Side-chain replacements in an antibody Fv against a receiver domain

A loop phenylalanine, set between a proline and an aspartate, marked the target site, alongside helices bearing hydrophobic and acidic side chains. The target was a response regulator receiver domain-containing protein from Arcticibacter, possibly one domain of it. All structures and binding changes were computed, and none was confirmed by measurement.

Target sequence: MTKKVVIIERDRDILEVVSYILVDAGYAVSAIGPEDVTLEYIISEKPNLILLDVINISKEGTALCKAIKDNPELGKIPVVALSTHLKPQLIKETCADDVMKKPFDIDELLQIVEEHI

Starting Fv: VH: QVQLVQSGAEVKKPGASVKLSCKASGYTFDDYSMNWVRQAPGQGLEWIGRIKPSNGSTSYAQKFQGRATLTADESTSTAYMELSSLRSEDTAVYFCARDILILIIRLLEYWGQGTLVTVSS VL: DIQMTQSPSSLSASVGDRVTITCRASQSIILFLNWYQQKPGKAPKLLIYAASKLMSGVPSRFSGSGSGTDFTLTISSLQPEDFATYYCQQVYRKPLTFGQGTKVEIK

Here is the predicted structure of the unmutated complex.
């Protein structure tokens, strides 16, 4: 049974490279920019894990993360935040189930996906 | 200006150990991993392992697991590689190299000058 | 371990020649391939990362291409300072293995 990852990331190079790595590792991947994503889109993709770019801990920066966790159909799906934030633990305490600090390598990516999916 | 300055040449007998140093300057030592690569005379490059100074996390090529030990001292910005149970085939120039991650791709951007280790009876 | 096989092991060329060096991985490494130049008695110098991206200060006569298992380094017009040994390195999975090298010599 193929597990599915939805990645929501504004940096197109990161989006492309992460997608390639996860597909090569045997995951199904749906990749989208935050400007194009809706909760309906995520629901229709039926992911087992969401990788979500979280820029900061402001209301605007965490809005999508909180909306996913508050949604009855999505709230049980693990969310791993991707962030350059200096204090990544704050993002984890605010909305995400875990945080992966940028920059990260392929081993860190695969490990955190395996741990949560 | 990033610089990696390595310790001087060593001559060792088979069965001995050697501990090499690599002193870093020009960047925040804990922010980047340090790699060790060797080159036997007239041969190619061989990756030994990597250490992340911030938490001491290490990884090694299986060939060197159990013989190589990578350590780092944040207070002196110095990385160390110890190689035990030396054999003649360990004769090589040993390089330290600082990596960087660009788009999840690791690359060895800055290299030390290399340290010749000669193992002979 | 991922084996990296370079071809040729050596070549002779003249200034102005186009030089092509290939590197083959024993399994897919996607774009996780770097190229280095090494002159005698010196540490390797990184030229190209991610198969095709030139490091700052590397002349544009150097180019890289490929993905998956087959990669190429090209020098479009060989210069006197380009006589060296060239190595590919995969950085997809540990150990971060190098190819055996390609020595470019004066013809």
């Amino acid at each position: 049974m193929t597990k599915k990852v939805v990645i929501i990331e504004r940096d197109r190079d990161i989006l492309e490279v992460v997608s390639y790595i996860l597909v090569d590792a045997g995951y199904a991947v749906s990749a989208i920019g935050p400007e194009d994503v809706t909760l309906e889109y995520i629901i229709s993709e039926k992911p087992n894990l969401i990788l979500l770019d979280v820029i900061n801990i402001s209301k605007e920066g965490t809005a999508l993360c909180k909306a996913i966790k508050d949604n009855p159909e999505l709230g049980k799906i693990p969310v791993v935040a991707l962030s350059t934030h200096l204090k990544p633990q704050l993002i984890k305490e605010t909305c995400a189930d875990d945080v992966m600090k940028k920059p990260f390598d392929i081993d860190e990516l695969l490990q955190i996906v395996e741990e949560h999916i | 200006q990033v610089q990696l300055v390595q310790s001087g040449a060593e001559v060792k007998k088979p069965g001995a150990s050697v501990k090499l140093s690599c002193k870093a300057s020009g960047y925040t030592f804990d922010d980047y991993s340090m790699n060790w690569v060797r080159q036997a005379p007239g041969q190619g490059l061989e990756w030994i392992g990597r250490i992340k100074p911030s938490n001491g996390s290490t990884s090694y090529a299986q060939k060197f697991q159990g013989r190589a030990t990578l350590t780092a001292d944040e207070s002196t910005s110095t990385a160390y590689m110890e190689l035990s149970s030396l054999r003649s085939e360990d004769t090589a120039v040993y390089f330290c190299a600082r990596d960087i991650l660009i788009l999840i791709i690791r690359l060895l951007e800055y290299w030390g000058q290399g340290t010749l280790v000669t193992v002979s009876s | 371990d991922i084996q990296m096989t370079q071809s040729p092991s050596s070549l002779s060329a003249s200034v102005g020649d186009r030089v092509t060096i290939t590197c083959r991985a024993s399994q897919s490494i996607i774009l996780f391939l770097n190229w280095y130049q090494q002159k005698p008695g010196k540490a390797p110098k990184l030229l190209i990362y991610a198969a095709s991206k030139l490091m700052s200060g590397v002349p544009s006569r150097f180019s890289g291409s490929g993905s998956g298992t087959d990669f190429t380094l090209t020098i479009s017009s060989l210069q006197p300072e380009d006589f060296a040994t060239y190595y590919c390195q995969q950085v997809y999975r540990k150990p971060l293995t190098f190819g055996q090298g390609t020595k470019v010599e004066i013809k």

Numbering is sequential along each chain. Each step was compared with the baseline, the best design up to that point.

1. Heavy-chain Leu101Tyr + light-chain Phe32Leu replaced a leucine lying against target Pro103, Phe104 and Asp105 and a ring covering target Val17 and Ile21. Under this pair, predicted binding was worse. Tyr101 hydrogen-bonded to target Asp105 but left Phe104, while Leu32 only grazed the target. Lost packing probably outweighed the new bond.

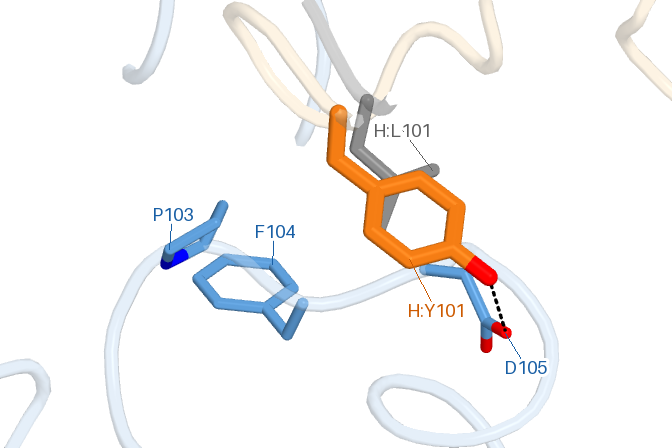
Heavy-chain Leu101Tyr, with the old side chain gray, the new one orange, and target Pro103, Phe104 and Asp105 blue. The close-ups each come from a single predicted structure, whose polar contacts are dashed; only those that persist from model to model count as bonds in the text.

2. Heavy-chain Leu101Tyr + Ile104Val came with light-chain Ser28Arg. Ile104 had touched target Val17, Ile21, Phe104 and Asp105, whereas Ser28 had no stable partner. The combination seemed to diminish predicted affinity. Tyr101 kept the leucine's contacts and added a hydrogen bond, and Arg28 brushed target Asp24. The shorter Val104 lost target Ile21 and Asp105, which suggested an underfilled interface.

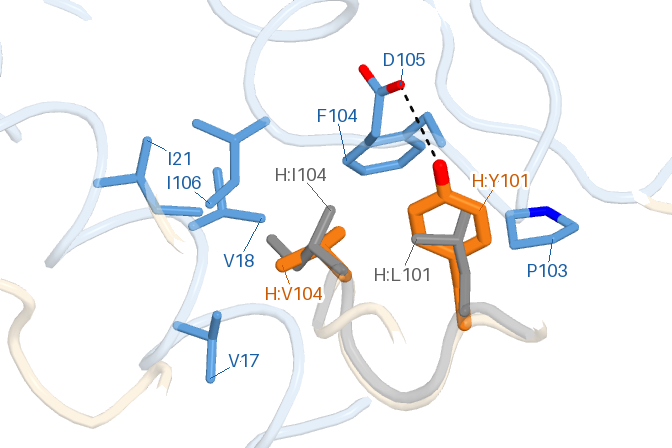
Heavy-chain Ile104Val + Leu101Tyr near target Val17, Ile21, Pro103, Phe104 and Asp105.

3. Heavy-chain Leu103Met accompanied light-chain Ile30Lys + Arg93Met. Leu103 had rested on target Asp13 and Ile30 on target Tyr20 and Ile21, while Arg93 had skimmed target Ile106 and Leu110. The computed change in binding was a large decrease. Met103 stayed on target Asp13, Met93 had no lasting contact, and Lys30 exchanged target Ile21 for a salt bridge to Asp24. Uncovering Ile21 may have hurt, but the contacts did not explain the size of the loss.

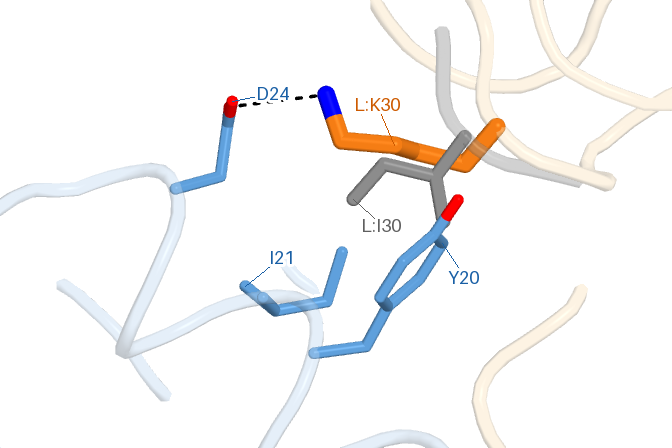
Light-chain Ile30Lys beside target Tyr20, Ile21 and Asp24.

4. Heavy-chain Arg50Glu + Leu103Trp joined light-chain Tyr92Arg. Arg50 had lightly touched target Asp105 and Asp107, and Tyr92 had hydrogen-bonded to target Asp24 and leaned on Ile106. Modelled binding was far worse. Trp103 spread over target Asp13, Ile14 and Val17 and made a backbone hydrogen bond with Phe104. Arg92 paired with target Asp24 but left Ile106, and heavy-chain Lys52 lost its salt bridge to target Glu108. Glu50 found no partner and may have been repelled by the acidic surface.

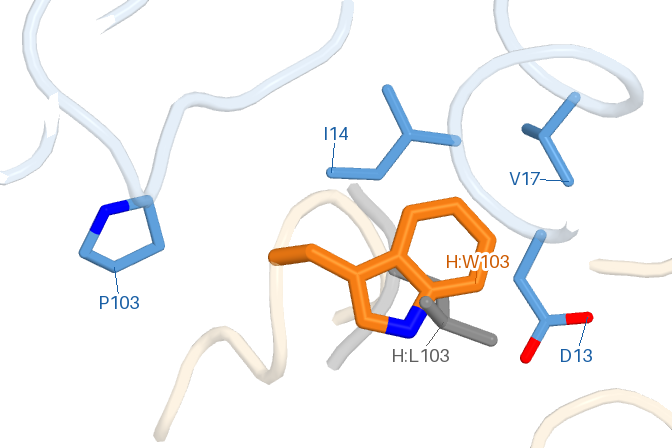
Heavy-chain Leu103Trp with target Asp13, Ile14, Val17 and Pro103.

5. Light-chain Ile30Val + Tyr92Arg altered residues that together contacted target Tyr20, Ile21, Asp24 and Ile106. The pair appeared to lower predicted affinity. Val30 reached only target Tyr20, and Arg92 again formed a salt bridge to target Asp24 without covering Ile106. An ion pair was apparently poor compensation for hydrophobic contact.

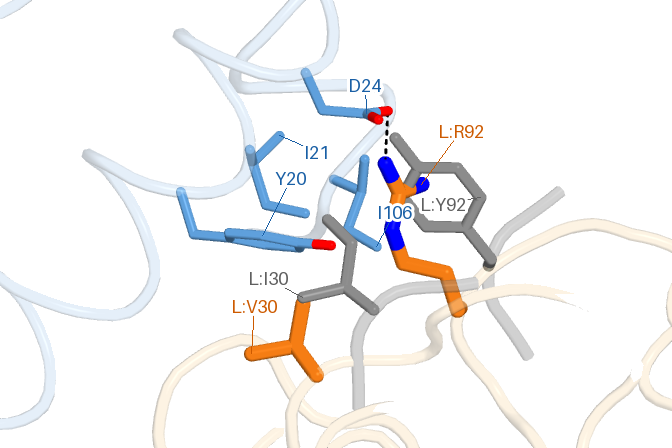
Light-chain Tyr92Arg + Ile30Val near target Tyr20, Ile21, Asp24 and Ile106.

6. Light-chain Ile30Lys + Arg93Met revisited the isoleucine on target Tyr20 and Ile21 and the arginine near target Ile106 and Leu110. The computed result was a decrease in binding. Lys30 again traded target Ile21 for Asp24, and heavy-chain Ile104 also slipped off Ile21. The loss was smaller than in step 3, implying that heavy-chain Leu103Met had added harm there.

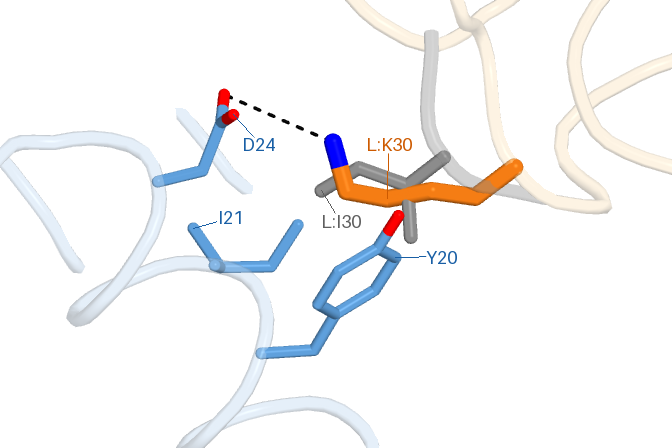
Light-chain Ile30Lys with target Tyr20, Ile21 and Asp24.

7. Heavy-chain Arg50His and light-chain Tyr92Val + Arg93Tyr replaced two marginally engaged arginines and the tyrosine spanning target Asp24 and Ile106. Under these replacements, predicted binding was far worse. The complex could not be modelled reliably, so no contacts could be assigned. Losing the ring at light-chain position 92 was one possible cause.

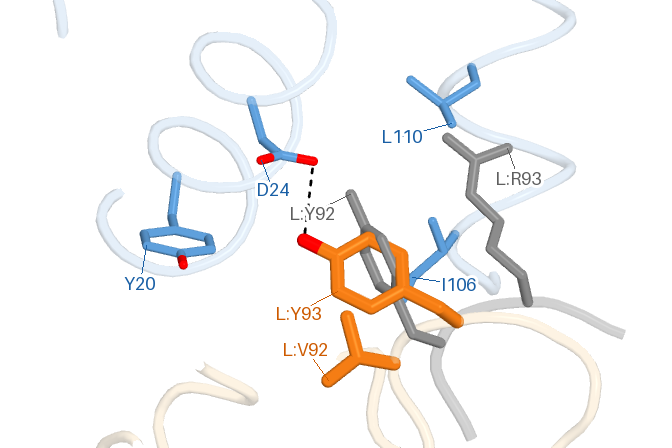
Light-chain Tyr92Val + Arg93Tyr with target Tyr20, Asp24, Ile106 and Leu110.

8. Heavy-chain Leu103Tyr + Arg106Tyr came with light-chain Arg93Phe. Leu103 had touched target Asp13, and Arg106 had formed a salt bridge with target Asp105. The set seemed to weaken modelled affinity. Tyr103 added target Ile14, Tyr106 met target Asp105 through packing and a hydrogen bond, and Phe93 made no persistent contact. The lost positive charges or the added bulk might have been responsible.

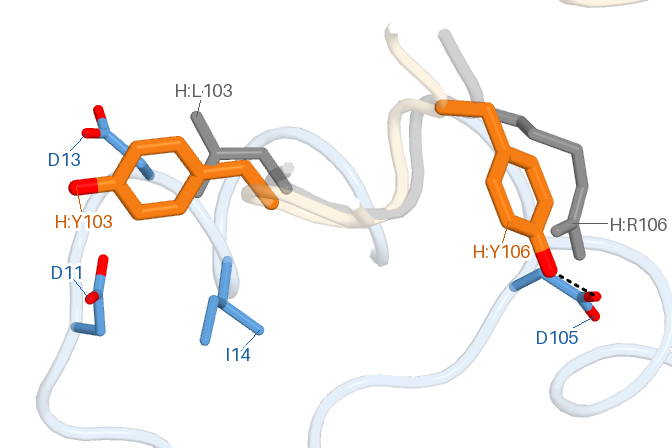
Heavy-chain Leu103Tyr + Arg106Tyr beside target Asp11, Asp13, Ile14 and Asp105.

9. Heavy-chain Leu103Asn + Ile104Leu changed the leucine on target Asp13 and the isoleucine among target Val17, Ile21, Phe104 and Asp105. The predicted change in binding was an increase, and this design replaced the starting Fv as the baseline. Leu104 left target Asp105 and reached Val18 and Leu109, while Asn103 lightly touched target Asp11, Asp13, Ile14 and Val17. Leucine branches farther from the backbone and may have fitted the hydrophobic recess better, with asparagine suiting its acidic rim. Neither was tested alone.

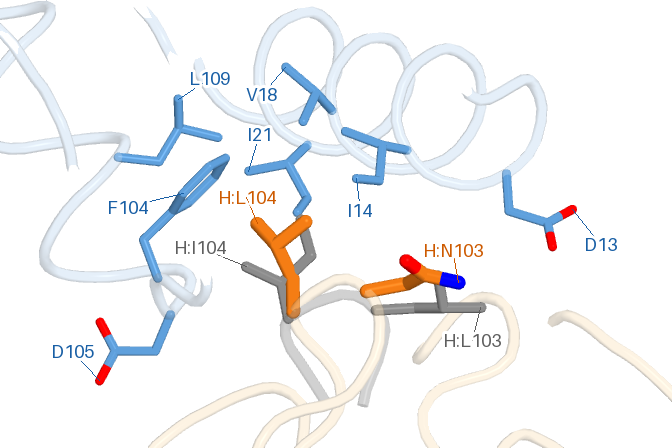
Heavy-chain Ile104Leu + Leu103Asn among target Asp13, Ile14, Val18, Ile21, Phe104 and Leu109.

10. Heavy-chain Ser54Glu accompanied light-chain Ile30Phe + Tyr92Phe. Ser54 had no stable contact, Ile30 now rested only on target Tyr20, and Tyr92 still met target Asp24 and Ile106. Predicted binding was better, and all three entered the baseline. Phe30 covered target Glu16, Val17 and Tyr20, and Phe92 lay against target Tyr20 and Ile106, while Glu54 stayed unengaged. Broader aromatic packing probably outweighed the lost hydrogen bond.

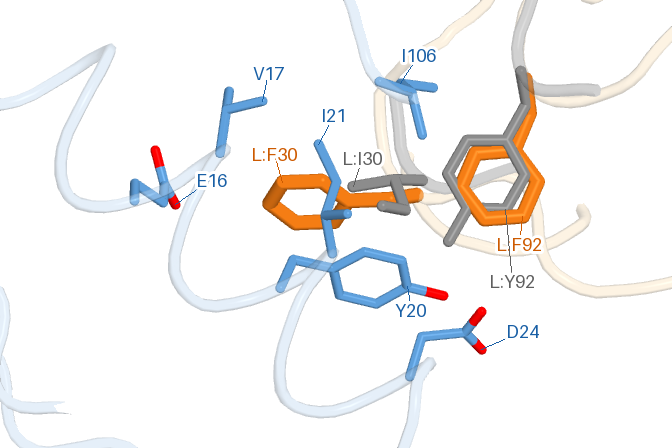
Light-chain Tyr92Phe + Ile30Phe near target Glu16, Val17, Tyr20, Asp24 and Ile106.

11. Heavy-chain Leu101Ile joined light-chain Met55Gln + Leu96Pro. Of the old residues, only Leu101 consistently touched the target, at Phe104 and Asp105. The set seemed to leave predicted affinity about intact and was not kept. Ile101 added target Pro103, and the other two remained out of contact. Nearby gains and losses may have cancelled, as target Ile21 passed from heavy-chain Leu104 to light-chain Phe92.

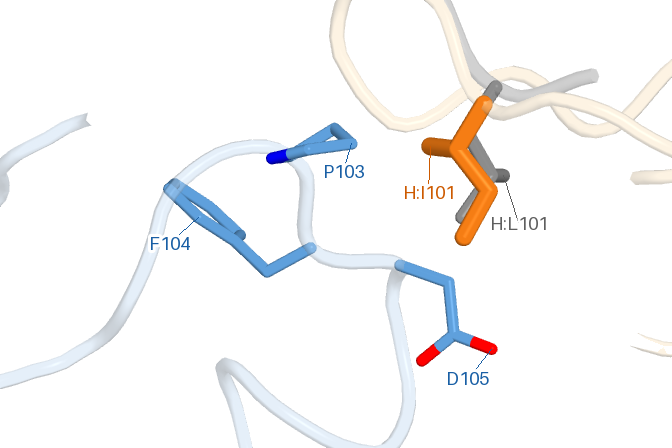
Heavy-chain Leu101Ile beside target Pro103, Phe104 and Asp105.

12. Heavy-chain Lys52Arg + Arg106His replaced the salt-bridge partners of target Glu108 and Asp105, respectively. Computed binding decreased. Arg52 bridged both acids, and His106 packed against and hydrogen-bonded to target Asp105. Heavy-chain Leu104 shifted from target Ile21 and Leu109 to Asp105 and Ile106. These contacts did not clearly explain the loss.

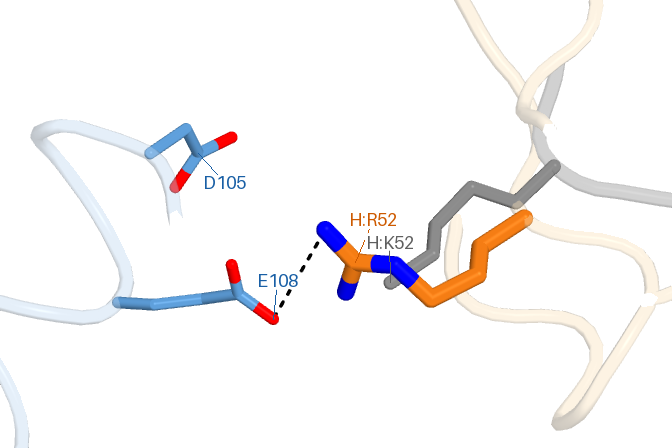
Heavy-chain Lys52Arg with target Asp105 and Glu108.

13. Heavy-chain Lys52Arg + Ile100Glu came with light-chain Phe30Tyr. Lys52 had paired with target Glu108, Ile100 had no regular partner, and Phe30 had covered target Glu16, Val17 and Tyr20. Under this set, modelled binding was worse. Arg52 kept the bridge, while Tyr30 left target Glu16 and Val17 and hydrogen-bonded to Asp24. Light-chain Ser28 and Phe92 both lost target Tyr20, although other contacts formed. Displaced rings, or the unpaired Glu100 near an acidic target, may have contributed.

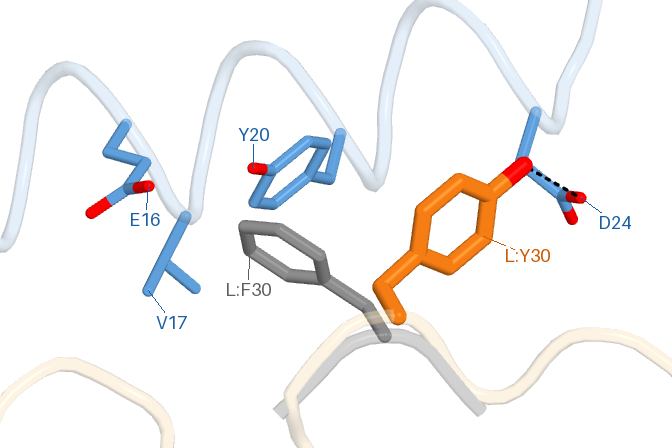
Light-chain Phe30Tyr near target Glu16, Val17, Tyr20 and Asp24.

14. Heavy-chain Asn103Leu + Leu104Gly accompanied light-chain Phe30Val. Asn103 had touched target Ile14, Leu104 had sat among target Val17, Val18, Ile21, Phe104 and Leu109, and Phe30 had lain along the adjoining helix face. The set appeared to cut predicted affinity sharply, and no dependable bound structure emerged. Glycine presumably left the recess empty, though its effect was not isolated.

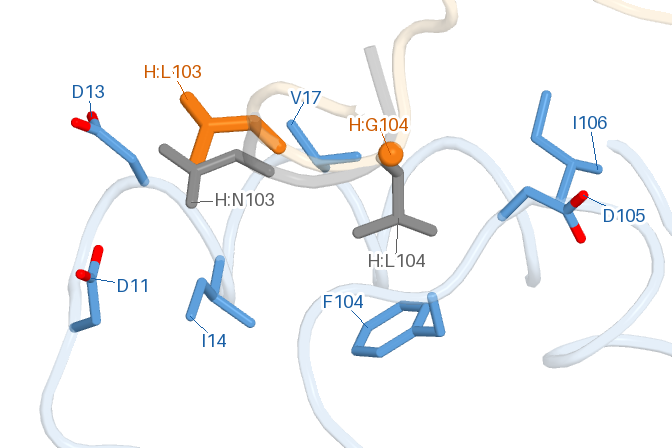
Heavy-chain Leu104Gly + Asn103Leu with target Asp13, Ile14, Val17, Phe104 and Ile106.

15. Heavy-chain Lys52Arg + Leu101Ile replaced the lysine paired with target Glu108 and the leucine on target Phe104 and Asp105. The predicted change in binding was a decrease. The contacts gave no reason: Arg52 kept the bridge, Ile101 added target Pro103, and heavy-chain Arg50 gained a bridge to target Asp105. Suspicion fell on Lys52Arg, which steps 12 and 13 shared.

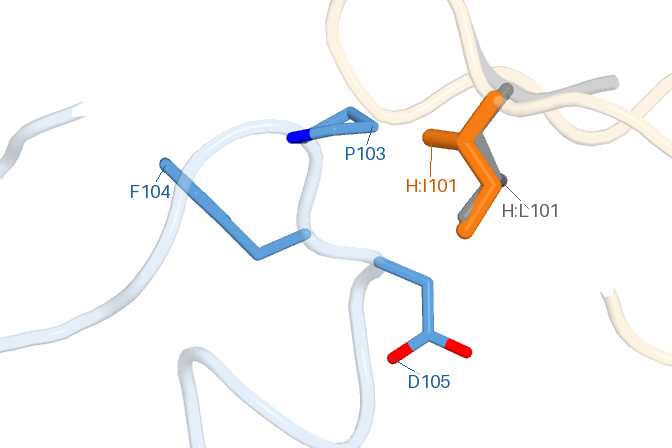
Heavy-chain Leu101Ile against target Pro103, Phe104 and Asp105.

16. Heavy-chain Leu101Ile + Arg106His joined light-chain Leu96Pro. Leu101 had touched target Phe104 and Asp105, Arg106 had bridged to that aspartate, and Leu96 had no stable contact. Predicted binding was better, and all three were kept. Ile101 lay on target Pro103 and Phe104, His106 packed against and hydrogen-bonded to target Asp105, and Pro96 stayed unengaged. Heavy-chain Leu104 gained target Asp105 and Ile106 while ceding Ile21 to light-chain Phe92. Comparison with step 11 suggested that histidine helped in this setting, although light-chain Met55Gln was also absent and histidine had accompanied a loss in step 12.

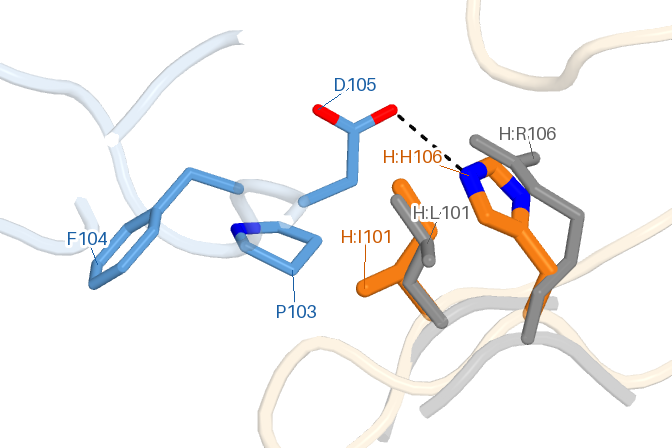
Heavy-chain Leu101Ile + Arg106His beside target Pro103, Phe104 and Asp105.

The best design came from step 16 and was predicted to bind far better than the start. It carried heavy-chain Ser54Glu + Leu101Ile + Leu103Asn + Ile104Leu + Arg106His and light-chain Ile30Phe + Tyr92Phe + Leu96Pro.

Final Fv: VH: QVQLVQSGAEVKKPGASVKLSCKASGYTFDDYSMNWVRQAPGQGLEWIGRIKPENGSTSYAQKFQGRATLTADESTSTAYMELSSLRSEDTAVYFCARDIIINLIHLLEYWGQGTLVTVSS VL: DIQMTQSPSSLSASVGDRVTITCRASQSIFLFLNWYQQKPGKAPKLLIYAASKLMSGVPSRFSGSGSGTDFTLTISSLQPEDFATYYCQQVFRKPPTFGQGTKVEIK

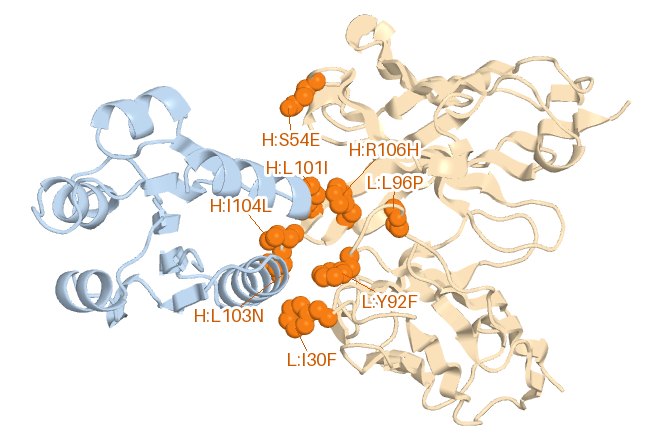
The final complex, with the target pale blue, the binder pale orange, and side chains differing from the start as orange spheres.

Overall, the predictions favored a well-filled hydrophobic centre. On the heavy chain, this meant leucine at 104 among target Val17, Val18, Phe104, Ile106 and Leu109, an aliphatic residue at 101 on target Pro103 and Phe104, and a small polar asparagine at 103. On the light chain, it meant phenylalanines at 30, 32 and 92 over target Val17, Tyr20, Ile21 and Ile106. Polar partners lined the acidic rim: heavy-chain Lys52 and His106 met target Glu108 and Asp105, and light-chain Lys53 and Arg93 met target Asp13 and Asp24.

The predictions disfavored shrinking heavy-chain 104 or light-chain 30, 32 and 92, and trading packing at light-chain 30 or 92 for a bond to target Asp24. Designs with heavy-chain Arg52, a larger residue at heavy-chain 103, or a replacement of heavy-chain Arg50 or light-chain Arg93 were also predicted to bind less well. Because replacements were always made in groups, these preferences for single positions remained inferences.